The target is a ribosome-associated protein from Peptococcaceae, possibly just one domain of it: MTEKIRVPFRVKVQSEIRLDQFLKWANVSGSGGQSKMMIQSGMVKVNHVVETRRGKMLKDNDLVEVEGAGSFLVCQEV

The starting binder is a nanobody (VHH): QVQLQESGGGLVEAGGSLRLSCLGSGLDIRYFIMGWFRQAPGKEREFVASISSSGGTTNYADSVKGRFTISRDNAKNTVYLQMSSLKPEDTAVYYCAGLSARRSPVWGQGTQVTVSS

Backbone model:
Amino acid sequence: MTEKIRVPFRVKVQSEIRLDQFLKWANVSGSGGQSKMMIQSGMVKVNHVVETRRGKMLKDNDLVEVEGAGSFLVCQEV
Amino acid sequence: QVQLQESGGGLVEAGGSLRLSCLGSGLDIRYFIMGWFRQAPGKEREFVASISSSGGTTNYADSVKGRFTISRDNAKNTVYLQMSSLKPEDTAVYYCAGLSARRSPVWGQGTQVTVSS
């Protein structure tokens, strides 16, 4: 399989945001409950490491990867 | 329209074992992260175990690590949950789920597991 460089979707957020909130904000999930299930099931990586904690606080420039949906770059606005 | 069918539940003594099965009767499980969830009376549904679409990665709730094993058999379009060293606290309805991004989860009907002390 040919490796491709993919540019992550840039997602603007107003402040610090929890991983579960981020997935809903980025329209990757439809609810907090769905976000929880996705995170607990190992669908989500933060900075290339599987993250199973729904309350993980995301920082500016964190890379969120979601199986089947692509990569999302956290862009914190101040 | 049933897409996932659980089986293998029942009554078992503490310390015993059960194997749950989840047949993808209307769903090709190869394209989904497959998971097991459980719900005890009066409690919210909780995560138990998951297995990636490739089969290479598994995750477990802390309460079941070392006792439960999730696996998949693509030839039979089936996911399994091998449960051992069962405790009364494991008593619940167990649900199979197919998970993918941007789509609602696909749920099975559930199978009751009752662990007697």

Numbering runs sequentially along each chain, not by an antibody scheme. All structures and binding effects here come from computation, not measurement.

The site combines a helical face of the target (Q34, M37, Q40, S41) with nearby V28, M43, E67 and A69. From the binder's framework, F37 and W107 rest on target M37, and F47 on Q40 and S41. In CDR1, I33 lies against target M43 and E67, while S50 in CDR2 hydrogen-bonds to the S41 backbone. CDR3 reaches target V28, Q34, M37 and A69.

## Trial 1: S50→R

Computed for S50→R: weaker binding to the target. The serine sits against target S41 and hydrogen-bonds to its backbone. The arginine variant has no reliable pose, so its contacts are unknown, but such a long side chain probably lacks room here.

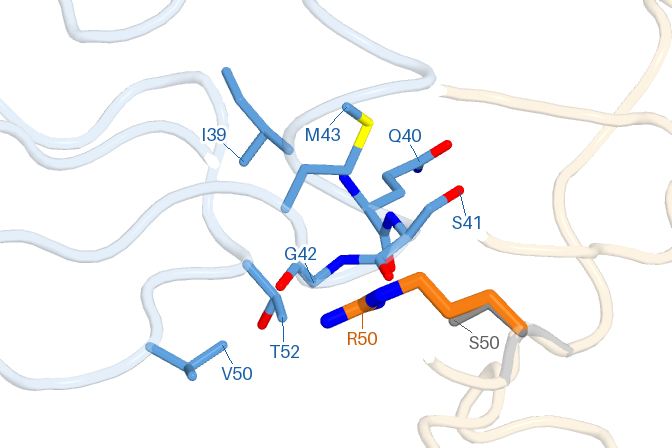
S50→R laid onto the earlier pose, with the old side chain gray, the new one orange and target residues, including Q40, S41 and G42, blue. Only one of the repeated predictions is pictured each time, with dashes for its possible hydrogen bonds; the text follows the consensus of the predictions, so the two can differ.

## Trial 2: S50→Y

For the S50→Y variant, we'd expect binding to be weaker than the starting design's. Again the binder cannot be placed with confidence. Tyrosine keeps a hydroxyl, but at the end of a bulky ring, presumably too far out to reproduce serine's bond to target S41.

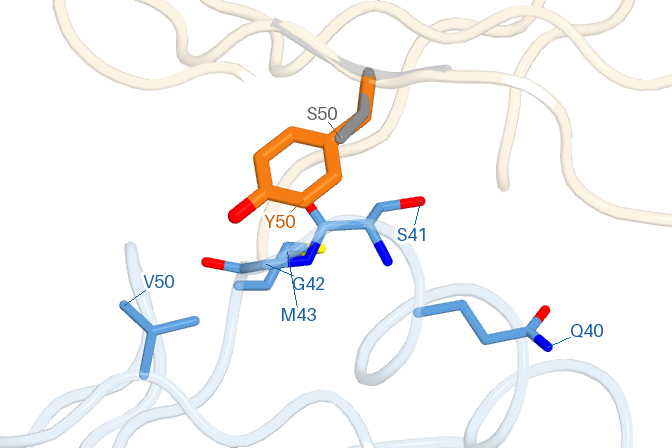
S50→Y laid onto the earlier pose, near target Q40, S41 and M43.

## Trial 3: I33→L/R102→M/S104→G

Due to I33→L/R102→M/S104→G, the interaction is predicted to be undermined. Beforehand, I33 contacts target M43 and E67, R102 pairs backbone to backbone with V28, and S104 only grazes Q34. With three changes and no trustworthy new pose, the loss cannot be pinned on any one.

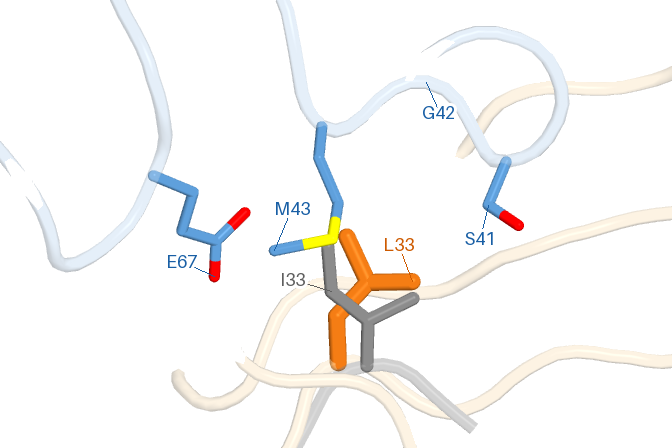
I33→L beside target S41, G42, M43 and E67.

## Trial 4: R102→W

Computed for R102→W: essentially unaltered binding. This CDR3 residue keeps its backbone hydrogen bond to target V28, and the ring extends the packing from A69 to N27 and V28. The extra contact brings no clear benefit, suggesting that the backbone matters more here than the side chain. The starting design stays.

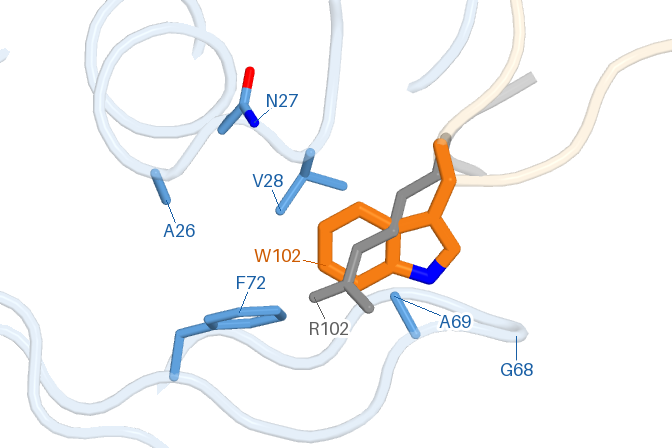
R102→W beside target N27, V28 and A69.

## Trial 5: S52→L

For the S52→L variant, we'd expect stronger binding than the starting design's. Serine at this CDR2 position has no consistent contact, whereas leucine brushes target S41, G42, M43 and E67. Binder P105 also gains contact with target Q34. Some nonpolar cover near M43 may help, though such light contacts are only a partial explanation. L52 is carried forward.

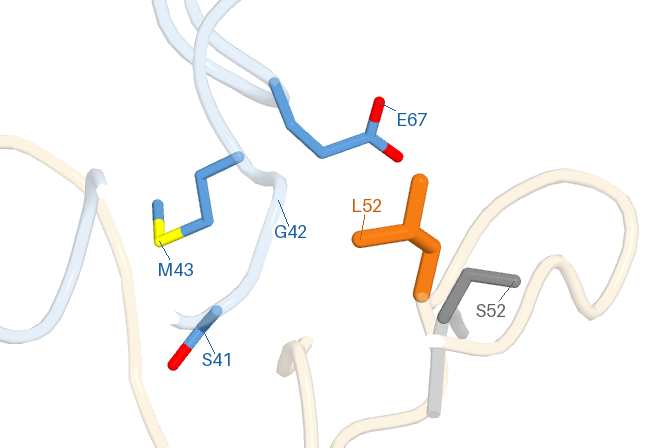
S52→L beside target S41, G42, M43 and E67.

## Trial 6: S50→T

Due to S50→T, the modelled interaction is severely undermined. Threonine adds only a methyl group, yet no dependable pose emerges. Taken with arginine and tyrosine, this suggests that the fit against target S41 is too close for even a small branch. S50 stays.

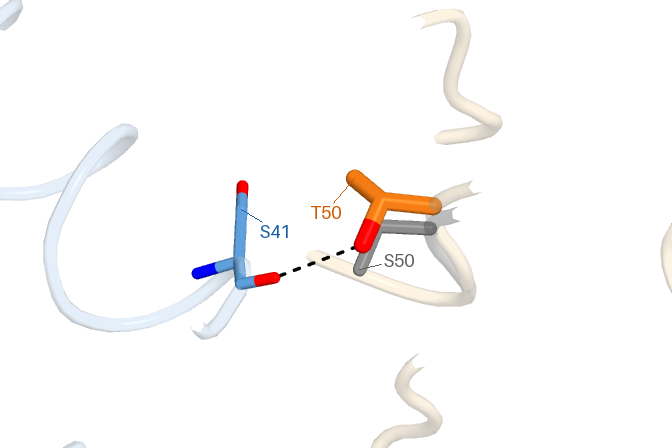
S50→T beside target S41.

## Trial 7: I33→V

Computed for I33→V: much tighter binding. Valine, one carbon smaller, keeps the contact with target M43, though not E67 in this model. Meanwhile binder L52 settles onto target M43, N59 onto S41, and L99 onto M37. Trimming this side chain plausibly lets the surrounding loops sit closer. V33 joins L52 in the best design so far.

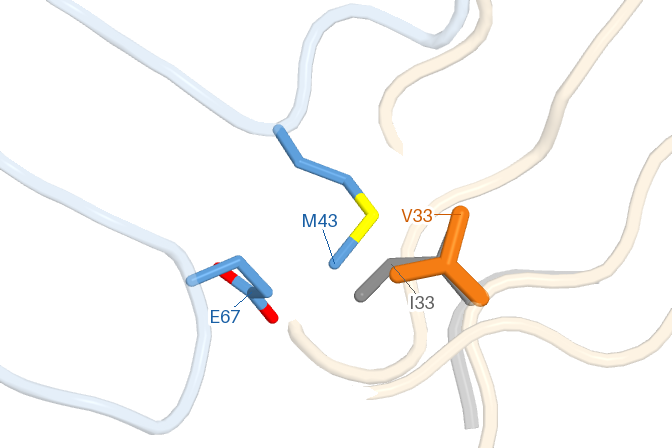
I33→V beside target M43 and E67.

## Trial 8: N59→R/A101→P/R102→F

For the N59→R/A101→P/R102→F variant, we'd expect binding to be stronger than that of the best design so far. In CDR2, N59 hydrogen-bonds to the backbone of target S41; the longer arginine bonds to the Q40 backbone instead and leans on T52. In CDR3, A101 only skims the surface, while proline rests on target G68 and A69 and may stiffen the loop. F102 retains the backbone bond and packing with target V28 and adds N27 and A69.

No single change can be credited, and all three are carried forward.

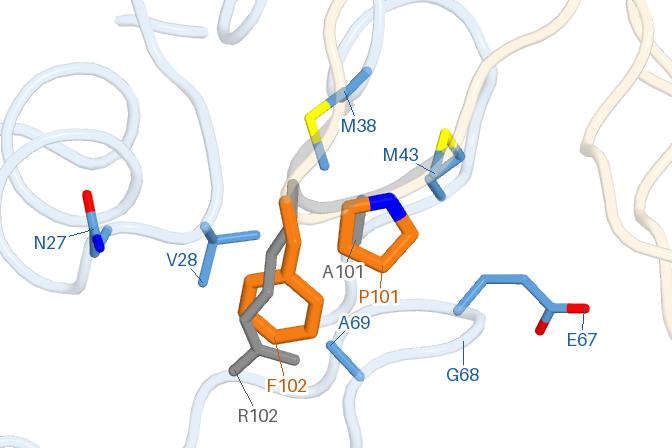
A101→P/R102→F beside target N27, V28, G68 and A69.

## Trial 9: V33→L

Due to V33→L, the interaction is expected to be undermined. Valine touches target M43 and E67 in the current design, while leucine touches S41 and M43. Both leucine and isoleucine fare worse than valine, which points to a size limit at this position. V33 stays.

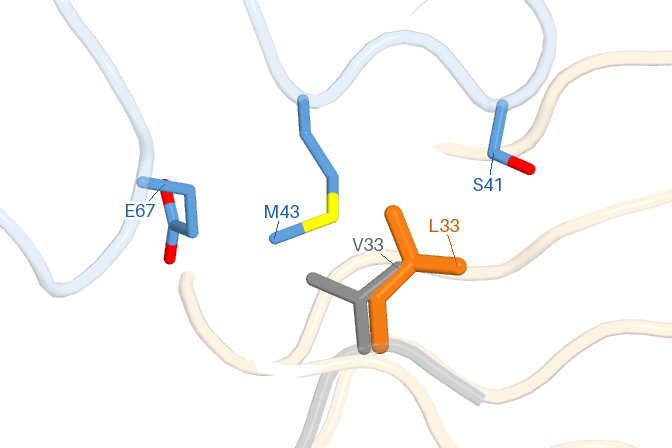
V33→L beside target S41, M43 and E67.

## Trial 10: S53→M

Computed for S53→M: about the same binding. This CDR2 serine hydrogen-bonds to target E67. Methionine lies against E67 and bonds to it through the binder's backbone, so one way of holding the glutamate seems to substitute for another. The change is not kept.

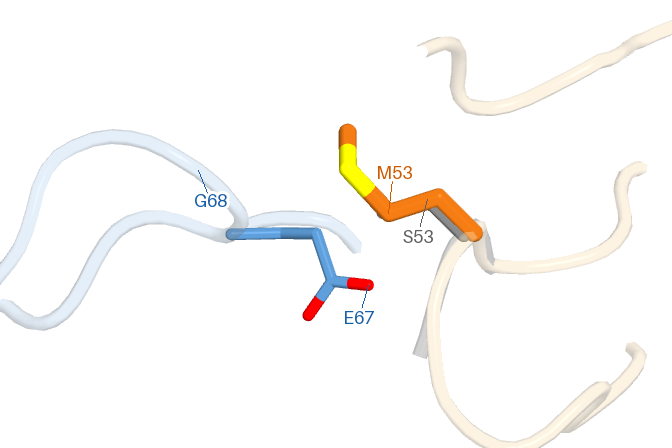
S53→M beside target E67 and G68.

## Trial 11: L99→A

For the L99→A variant, we'd expect far weaker binding than that of the best design so far. Leucine in CDR3 spans target M37 and M43, but alanine reaches only M37. A new backbone hydrogen bond from binder S100 to target Q34 does not make up the difference. The likely cost is a gap between two methionines, whose flexible, nonpolar side chains suit a large hydrophobic partner. L99 stays.

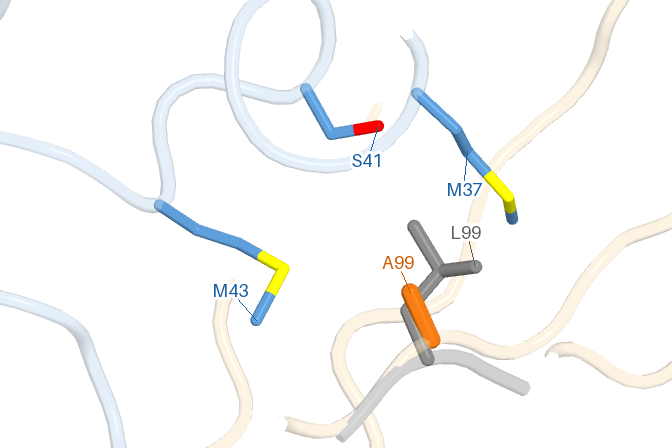
L99→A beside target M37, S41 and M43.

## Trial 12: V33→A/L99→I/F102→R

With V33→A/L99→I/F102→R, the predicted interaction is largely undisturbed. A33 keeps target M43 but loses E67. I99 still spans M37 and M43 and adds M38. R102 gives up N27 and A69 while holding its backbone bond to V28, and binder S100 gains a backbone bond to Q34. Isoleucine seems to supply the bulk needed at 99, although gains and losses could be cancelling. None of these changes is kept.

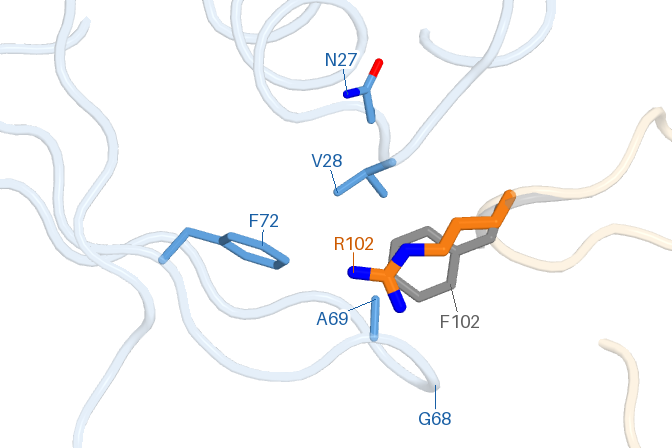
F102→R beside target N27, V28 and A69.

## Trial 13: V33→A

Computed for V33→A alone: practically unchanged binding. Alanine again keeps target M43 and loses E67, and the backbone bond from binder S100 to target Q34 reappears. Staying small appears to matter more at 33 than reaching E67. Valine is retained.

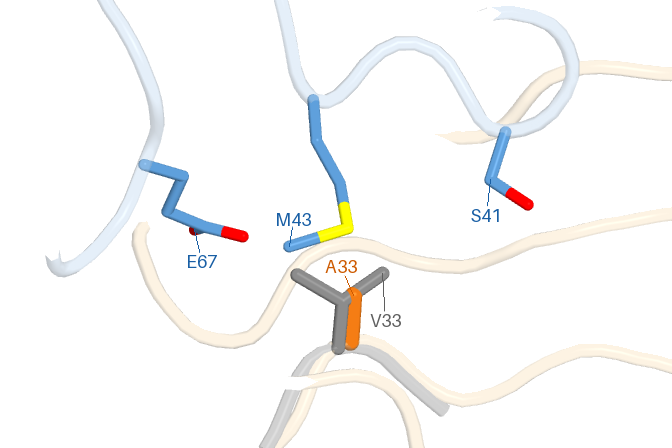
V33→A beside target S41, M43 and E67.

## Trial 14: S100→R

For the S100→R variant, we'd expect binding on par with the best design so far. Both residues make only glancing contact with target Q34 and M43, which probably explains why this CDR3 position tolerates added length and charge. S100 stays.

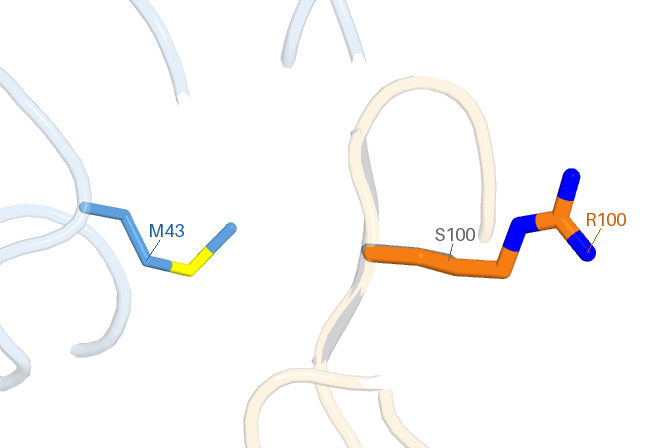
S100→R beside target M43.

## Trial 15: F102→P

Due to F102→P, the computed interaction is undermined. Proline still touches target V28 but loses N27, A69 and the backbone hydrogen bond. Binder P101 also shifts its contacts, leaving target G68 and picking up V28, M38 and M43.

Proline has no backbone NH to donate and restricts the loop's shape. Since arginine, tryptophan and phenylalanine all keep the V28 bond and are tolerated, disturbed backbone pairing is the likeliest cause. F102 stays.

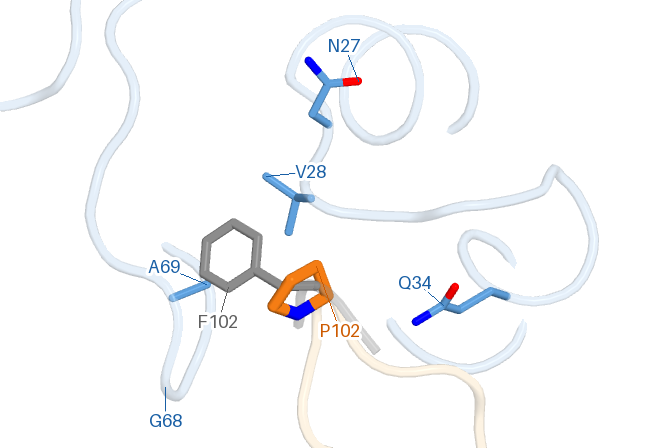
F102→P beside target N27, V28, G68 and A69.

## Trial 16: L52→I

Computed for L52→I: no appreciable change in binding. Isoleucine preserves the contact with target M43 and adds E67, so either branched hydrophobic residue seems to serve. Leucine is retained.

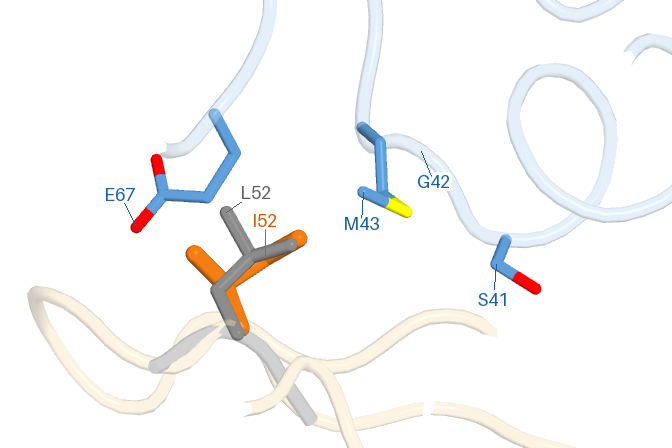
L52→I beside target S41, G42, M43 and E67.

## The resulting design and what the target wants

The best design overall comes from trial 8, carries I33→V/S52→L/N59→R/A101→P/R102→F, and is predicted to bind far more tightly than the start: QVQLQESGGGLVEAGGSLRLSCLGSGLDIRYFVMGWFRQAPGKEREFVASILSSGGTTRYADSVKGRFTISRDNAKNTVYLQMSSLKPEDTAVYYCAGLSPFRSPVWGQGTQVTVSS

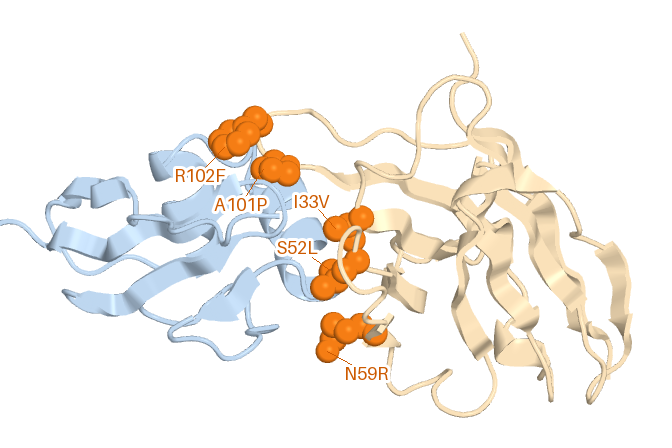
The whole final complex, with the target pale blue, the binder pale orange and side chains that differ from the start as orange spheres.

The predictions favor closely fitted hydrophobic cover over target M37 and M43. That means a bulky aliphatic residue at binder position 99 to span both, leucine or isoleucine at 52, and a small valine or alanine at 33. Binder F37, F47, P105 and W107 complete the cover of the helical face, though none was varied.

Around this patch, the models favor serine at binder 50, bonded to the backbone of target S41, and a residue at 102 whose backbone can pair with target V28, whether aromatic or arginine. Binder S53 and S54 hydrogen-bond to target E67, with methionine also tolerated at 53. R59 and P101 are supported only as a set with F102.

The changes to avoid, by these predictions, are enlarging S50 even to threonine, placing leucine or isoleucine at 33, shrinking 99 to alanine, and putting proline at 102.